# Design review of a minibinder against NapD

The target was the chaperone NapD from Telmatospirillum, or possibly one domain of it. The site lay along an exposed strand and the helices and loops beside it, and the binder was an 83-residue miniprotein. Every complex described here was modelled, so structures and outcomes alike are predictions rather than measurements.

Target sequence: MSPKGPTSVRIGKFVEEEHRRWRDEGANLCGVLVLADPDRAQGVGAALAAMPGIEVHRIEDDGRLIVTIEDTDEEWAGQILTRLPTVEGVLATSLVYHHCE

Starting binder sequence: SLFLLFPGGPVDESDIKKLIKLMGFEIIDKEVEEDGNDYIFTFDAINRDGNIIVFRVYAELDDDSDELILRQIIITNKDKLLN

This is the structural model for those sequences.
């Protein structure tokens, strides 16, 4: 079973452990690519940066935003991720990076 | 270091459903598309607030292991797909 190396983990197991770590420690972090309407990208960036747990690192002219999401006391980062598409001007959200180490 | 381990990790439909449920959603529709080794799972899911989110999960079948390997998850608001 090829993906059984020391660095490979089944996604379901990883997710269960990440959710448990939120409850116990609040230490999860993930990298996210947000695609926004280019005309609204700066406003989207401001709206995202106002959300607890979110830091906006880059806003590109074509509407791409690079953000990170951390657990908060009230929400697992996975739950916060699902709220990003509801922000006005956001067209799509793609999970690009997940914390390791 | 930020090393990305999981977009290439093994995945099945049960794993994806678990993720969606842990995010607080109930799955209300599922579609699967396959083209050769490429698989796209599309889940419509609704939370308690009535928000409908679409999860498009891209996976690739690894011939050596016969397992699907997660490549990407794209999350969109259902209302924006309609307009």
């Amino acid at each position: 079973m090829s993906p059984k190396g020391p660095t490979s983990v089944r996604i379901g197991k990883f997710v269960e452990e990440e959710h448990r770590r939120w409850r116990d420690e609040g230490a999860n972090l993930c990298g996210v690519l947000v695609l926004a309407d280019p005309d609204r990208a700066q406003g989207v960036g401001a709206a995202l940066a106002a959300m607890p747990g979110i830091e906006v690192h880059r806003i590109e002219d074509d509407g791409r935003l690079i953000v990170t999401i951390e657990d908060t006391d009230e929400e697992w980062a996975g739950q916060i991720l699902t709220r990003l598409p509801t922000v006005e001007g956001v067209l799509a959200t793609s999970l690009v990076y997940h914390h390791c180490e | 270091s930020l090393f990305l381990l999981f977009p290439g990790g093994p995945v099945d439909e049960s794993d994806i459903k678990k993720l969606i449920k842990l995010m607080g959603f109930e799955i209300i529709d599922k579609e699967v598309e396959e083209d050769g080794n490429d698989y796209i799972f599309t889940f419509d899911a609704i939370n308690r607030d009535g928000n409908i989110i679409v999860f498009r999960v891209y996976a690739e079948l690894d011939d050596d292991s016969d397992e699907l390997i997660l490549r990407q998850i794209i999350i969109t608001n259902k209302d924006k797909l309609l307009n």

In the starting model, the binder's fourth strand paired with the target's strand, through backbone hydrogen bonds from binder Ile73 and Ile75 to target Leu95 and Thr93. The binder's first helix and the loop before it met the target's helices and Arg10. Each design was built on the current lead, initially this starting binder, and compared with it. All substitutions were in the binder.

Design 1. Leu4 to Tyr was combined with Lys18 to Glu, and predicted affinity fell sharply. Leu4, in the opening loop, had rested against target Tyr97 and His98, while Lys18, in the first helix, had formed a salt bridge with target Glu16. The variant could not be placed reliably on the target. Glutamate would turn that attraction into repulsion, a plausible cause, although the bulkier tyrosine may have contributed.

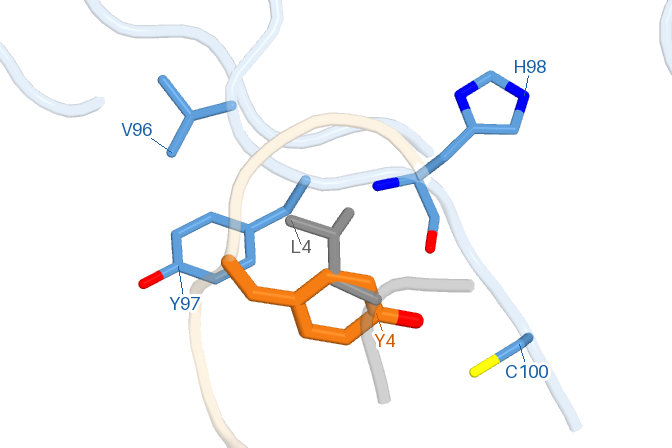
Leu4 to Tyr, laid onto the earlier pose near target Tyr97 and His98, with the old side chain gray, the new one orange and target residues blue. Each close-up shows one of several predicted models, with close polar atoms joined by dashes; the text counts only contacts that most of the models share.

Design 2. With Asp15 to Ser and Leu22 to Lys, expected affinity was greatly diminished. Both positions lay in the first helix. Asp15 had made a salt bridge with target Arg10 and a hydrogen bond to the backbone of target Gly12, and Leu22 had nestled against target Val15, His19 and Trp76. No dependable complex emerged. Serine lacks the charge to pair with arginine, and lysine brings charge to a largely nonpolar patch, so either could have been responsible.

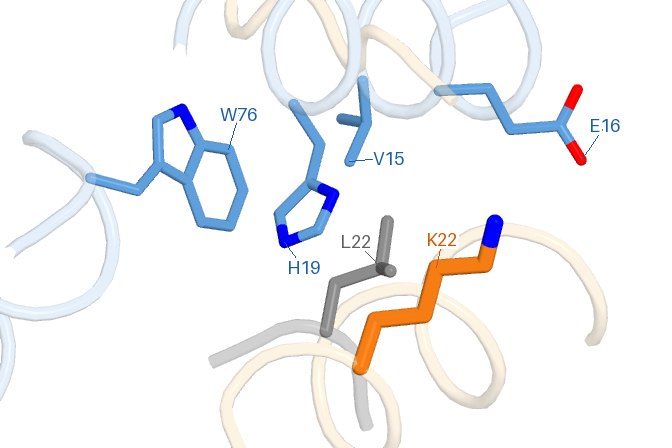
Leu22 to Lys, laid onto the earlier pose beside target Val15, Glu16, His19 and Trp76.

Design 3. The variant with Leu22 to Ile and Gln72 to Glu seemed, in the model, to bind less strongly than the current lead. Its position on the target was uncertain. Isoleucine is nonpolar but branches closer to the backbone, which may have spoiled the fit against target Val15 and Trp76. Gln72, on the fourth strand, had hydrogen-bonded to target Ser94, and glutamate would add charge there while removing the amide's ability to donate a hydrogen bond.

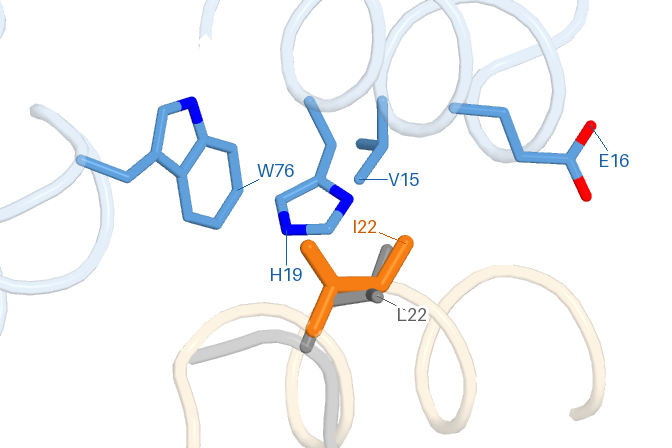
Leu22 to Ile, with target Val15, Glu16, His19 and Trp76.

Design 4. For Leu22 to Trp together with Ile75 to Leu, predicted binding deteriorated. Ile75 had touched target Leu81 and Pro85 while its backbone paired with target Thr93. The model settled on no trustworthy arrangement. Tryptophan may have been too large for the space by target His19 and Trp76, but this design alone could not separate that from the change of shape at binder position 75.

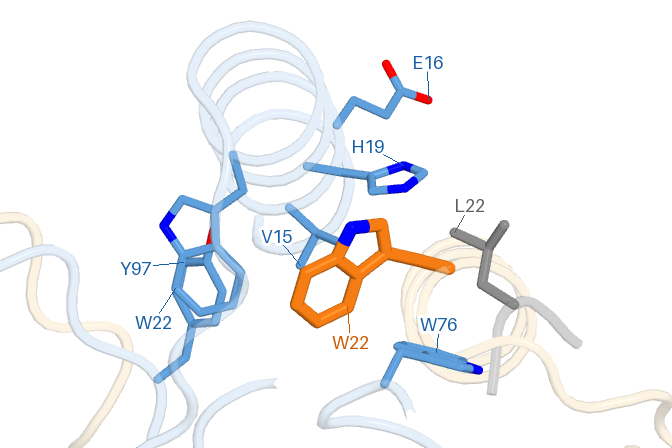
Leu22 to Trp, with target Val15, Glu16, His19, Trp22, Trp76 and Tyr97.

Design 5. Pro10 to Glu with Asp15 to Ile was predicted to disfavor complex formation strongly. Pro10, in the opening loop, had leaned on target Arg10 and shared a backbone hydrogen bond with target Ile11. The variant had no well-defined binding mode. Losing proline may have loosened the loop, and isoleucine could supply neither the charge nor the side-chain hydrogen bond of Asp15.

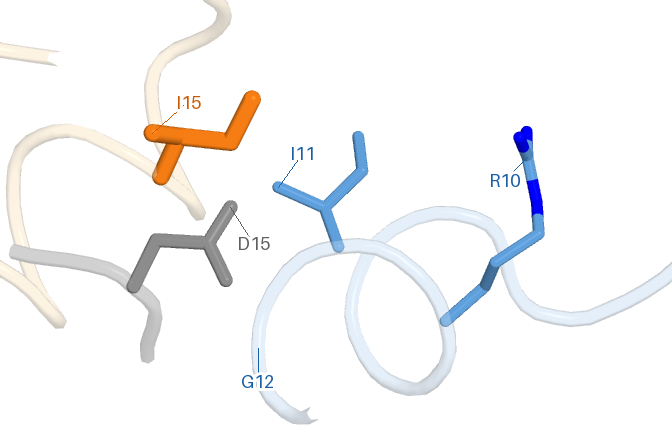
Asp15 to Ile, with target Arg10, Ile11 and Gly12.

Design 6. Ser65 to Leu and Ile75 to Gln lowered predicted affinity by a wide margin. No reliable complex was obtained. Ser65 sat in a loop with no lasting target contact, so suspicion fell mainly on glutamine, which would put a polar amide against the nonpolar target residues Leu81 and Pro85.

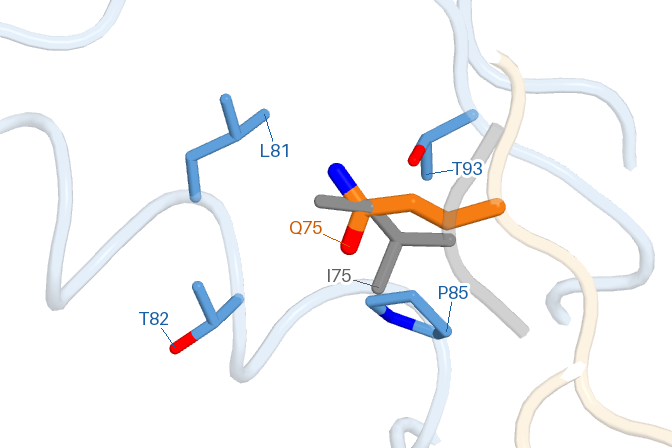
Ile75 to Gln, with target Leu81, Thr82, Pro85 and Thr93.

Design 7. After Asp15 to Arg and Asp64 to Ser, computed affinity was far below that of the current lead. The binder's placement was unresolved. Asp64 was a loop residue with no consistent hold on the target. The likelier cause was position 15, where arginine would replace the partner of target Arg10 with a like charge.

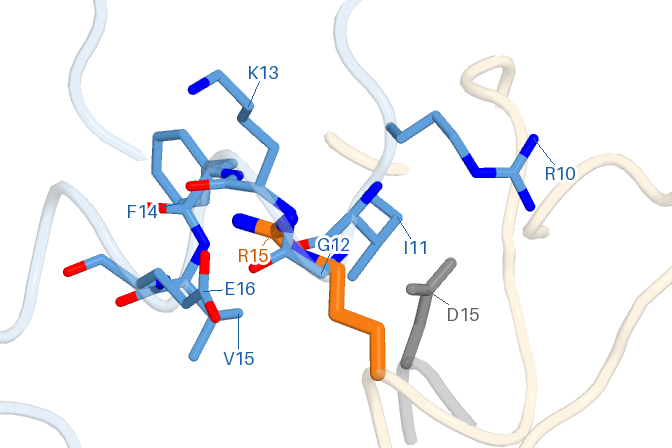
Asp15 to Arg, laid onto the earlier pose beside target residues Arg10 through Glu16.

Design 8. The variant carrying Phe6 to Leu and Met23 to Lys was expected to bind much less strongly. Phe6, in the opening loop, had only grazed target His98, whereas Met23, in the first helix, had lain against target Gly78 and Thr82. The model gave no credible pose. Burying lysine's charge against that helix could be costly, though the loss of the aromatic ring may also have mattered.

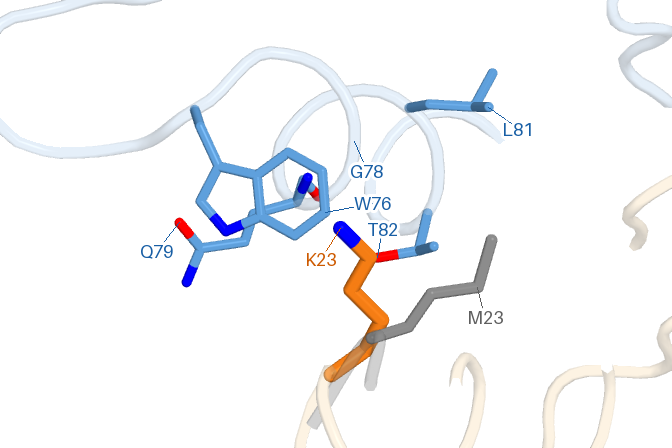
Met23 to Lys, with target Trp76, Gly78, Gln79, Leu81 and Thr82.

Design 9. With Phe6 to Ala and Asp12 to Pro, modelled binding deteriorated severely. Asp12, just ahead of the first helix, had also been salt-bridged to target Arg10. The variant found no convincing position. Proline would remove that charge and constrain the backbone, while alanine would strip most of the nonpolar surface from binder position 6.

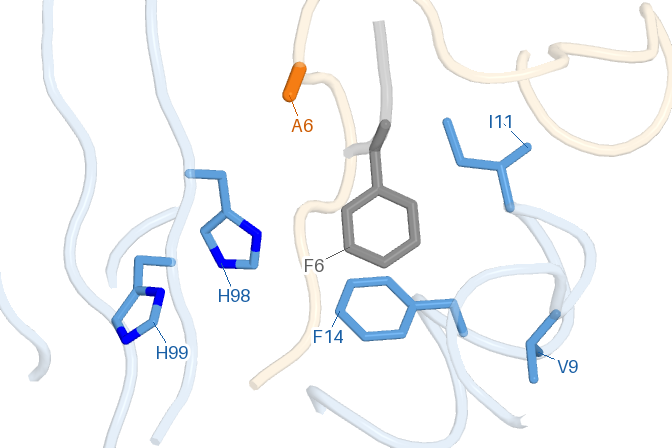
Phe6 to Ala, with target Val9, Ile11, Phe14, His98 and His99.

Design 10. Pro7 to Leu with Ile75 to Leu was predicted to favor complex formation. In the opening loop, Leu7 settled against target Val96, which proline had only brushed. Leu75 kept the backbone bond to target Thr93 and the contact with Leu81, and touched Thr82 in place of Pro85. Binder Phe3 also gained contact with target His99, and binder Phe6 with target Val15 and Leu95. Removing proline may have freed the loop to lie closer, although neither substitution was tested alone. The result also suggested that tryptophan had been the greater problem in design 4. Both substitutions were carried forward in the new lead.

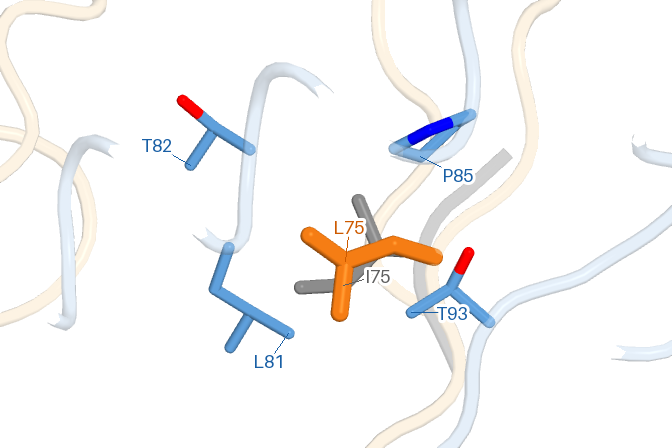
Ile75 to Leu, with target Leu81, Thr82, Pro85 and Thr93.

Design 11. Leu5 to Asn and Ile73 to Leu raised predicted affinity above that of the current lead. Leu73 preserved the backbone bond to target Leu95 and added packing against it, perhaps because leucine's more distant branch point suited the space. Binder position 5 remained marginal, skimming target Phe14 instead of Tyr97. The new packing was a plausible explanation, but the effects were not separated. This design became the lead, with both changes retained.

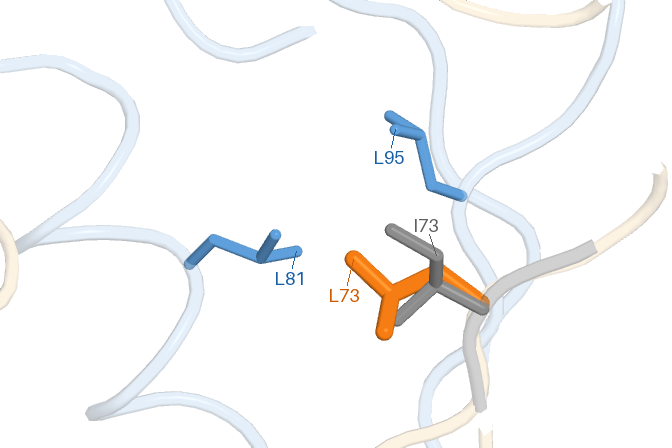
Ile73 to Leu, with target Leu81 and Leu95.

Design 12. With Leu19 to Gln and Leu75 to His, expected affinity was much reduced. Leu19, in the first helix, had covered target Val15, and Leu75 had met target Leu81 and Thr82. The complex could not be modelled with confidence. Both substitutions put polar groups into nonpolar contacts, and the result echoed that of glutamine at binder position 75.

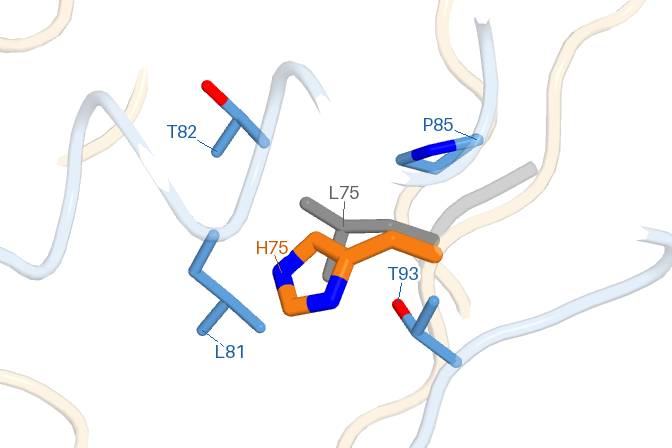
Leu75 to His, with target Leu81, Thr82, Pro85 and Thr93.

Design 13. The variant with Asp15 to Tyr and Leu73 to Met appeared, by prediction, to bind far less strongly. The binder shifted. Tyr15 left target Arg10, Ile11 and Gly12 for Val15, Glu18 and His19, and Met73 kept the backbone bond to target Leu95 but lost the packing. Binder Lys18, Leu19 and Leu22 picked up target His19, Trp22 and Arg23 respectively, while binder Phe6 lost target Ile11, Phe14 and Val15. Aspartate may have held the helix in register, a role that serine, isoleucine, arginine and tyrosine would all struggle to fill.

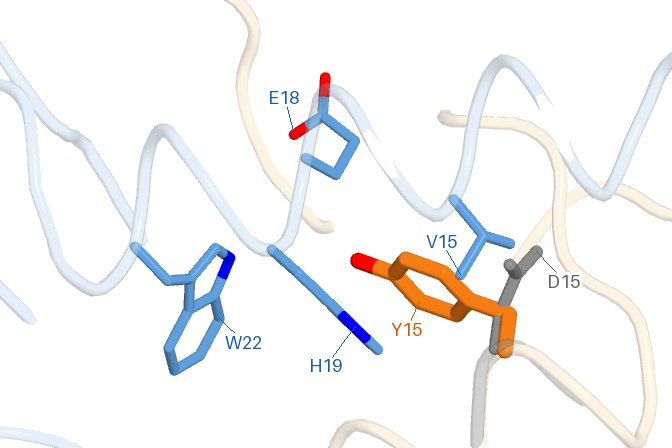
Asp15 to Tyr, with the old binder laid onto the new pose near target Val15, Glu18, His19 and Trp22.

Design 14. For Phe3 to Ser with Leu73 to His, computed binding worsened greatly. No secure placement was found. Phe3, near the binder's N-terminus, had made only glancing contact with target Cys100. Histidine was therefore the stronger suspect, since its rigid, polar ring would suit target Leu95 poorly and might disturb the strand pairing.

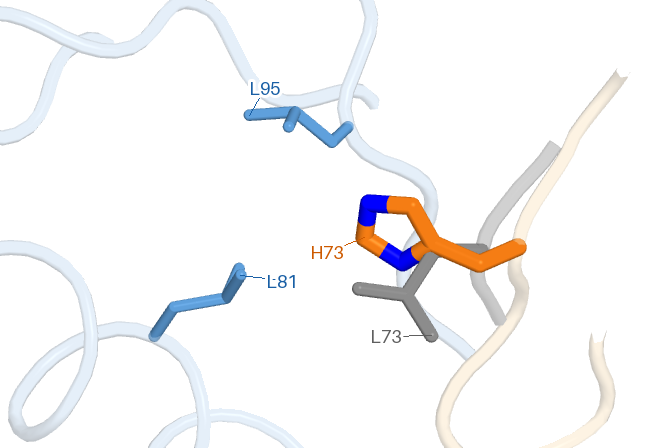
Leu73 to His, with target Leu81 and Leu95.

Design 15. Leu4 to Ala with Glu67 to Leu was predicted to disfavor the complex. Binder position 4 was peripheral before and after, brushing target His99 and then His98. Glu67, on the fourth strand, had formed a salt bridge with target Arg10, whereas leucine only just reached target Ile11. The pose moved, separating binder Phe6 from target Ile11 and Val15, and binder Pro10 from target Val9. Losing the acidic partner of Arg10 was the more plausible trigger.

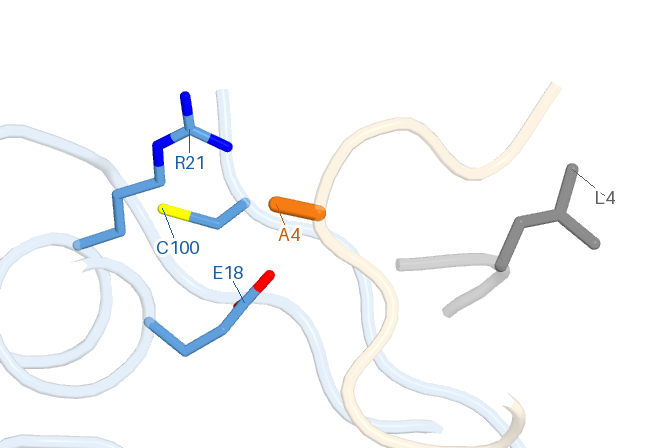
Leu4 to Ala, with the old binder laid onto the new pose near target Glu18, Arg21 and Cys100.

Design 16. Ile27 to Val and Asp66 to Gly increased predicted affinity. These positions, on the first and fourth strands respectively, had no steady contact with the target before or after, so contacts did not explain the gain. An effect on the binder's own fold was possible. Both substitutions were kept in the new lead.

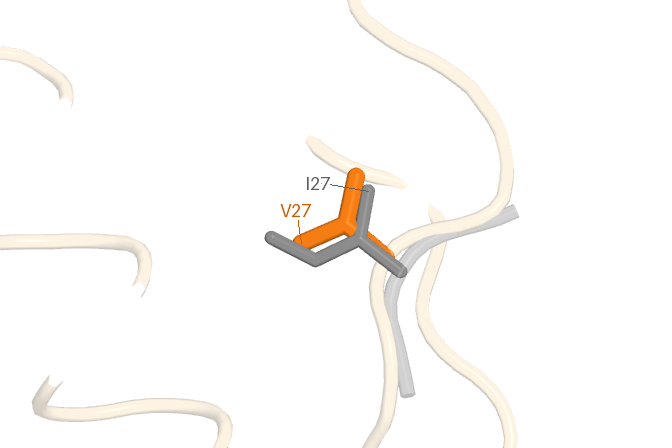
Ile27 to Val, with no target residue close enough to be drawn.

Design 17. With Leu4 to Phe and Leu22 to Glu, modelled affinity was diminished relative to the current lead. The binder took up a different pose. Phe4 lay against target Trp22 and His98, where leucine had only skimmed His98. Binder Glu22 touched target Trp22 and made a backbone hydrogen bond to target Trp76, but gave up leucine's packing with target Val15, Glu16, His19 and Trp76. Binder Phe6 again lost target Ile11 and Val15, and binder Pro10 lost target Val9. Taken with lysine, isoleucine and tryptophan, glutamate suggested that binder position 22 needed both the shape and the nonpolar character of leucine.

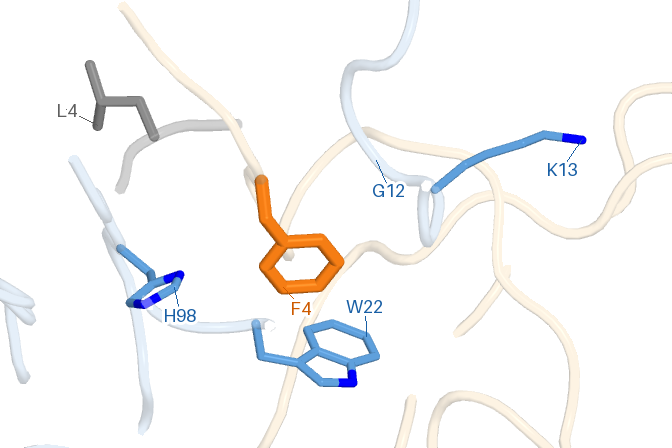
Leu4 to Phe, with the old binder laid onto the new pose near target Gly12, Lys13, Trp22 and His98.

The best overall was design 16, which carried Leu5 to Asn, Pro7 to Leu, Ile27 to Val, Asp66 to Gly, Ile73 to Leu and Ile75 to Leu. It was predicted to bind far better than the starting binder, and its interface was modelled with confidence.

Final binder sequence: SLFLNFLGGPVDESDIKKLIKLMGFEVIDKEVEEDGNDYIFTFDAINRDGNIIVFRVYAELDDDSGELILRQLILTNKDKLLN

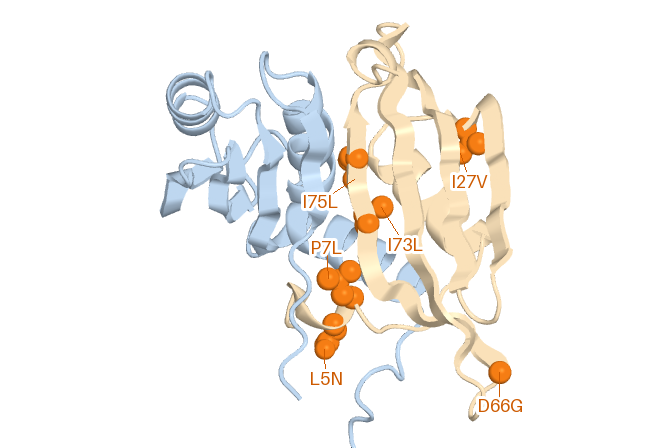
The whole final complex, with the target pale blue, the binder pale orange and side chains that differ from the start as orange spheres.

Because substitutions always came in pairs, the preferences at individual positions remained inferences. The predictions favored an acidic cluster of binder Asp12, Asp15 and Glu67 around target Arg10, with binder Lys18 opposite target Glu16. They favored nonpolar side chains along the target's helices: binder Phe6 against Ile11, Phe14 and Val15, binder Leu19 and Leu22 over Val15, and binder Met23 by Gly78 and Thr82. On the pairing strand, they favored leucine at binder positions 73 and 75, with the backbone bonds to target Leu95 and Thr93 intact. Binder Pro10, Gln72 and Lys80 also kept their hydrogen bonds in the best model. The predictions argued against removing or reversing the paired charges, placing polar side chains at binder positions 19, 23, 73 or 75, and changing the size, branching or charge of binder Leu22.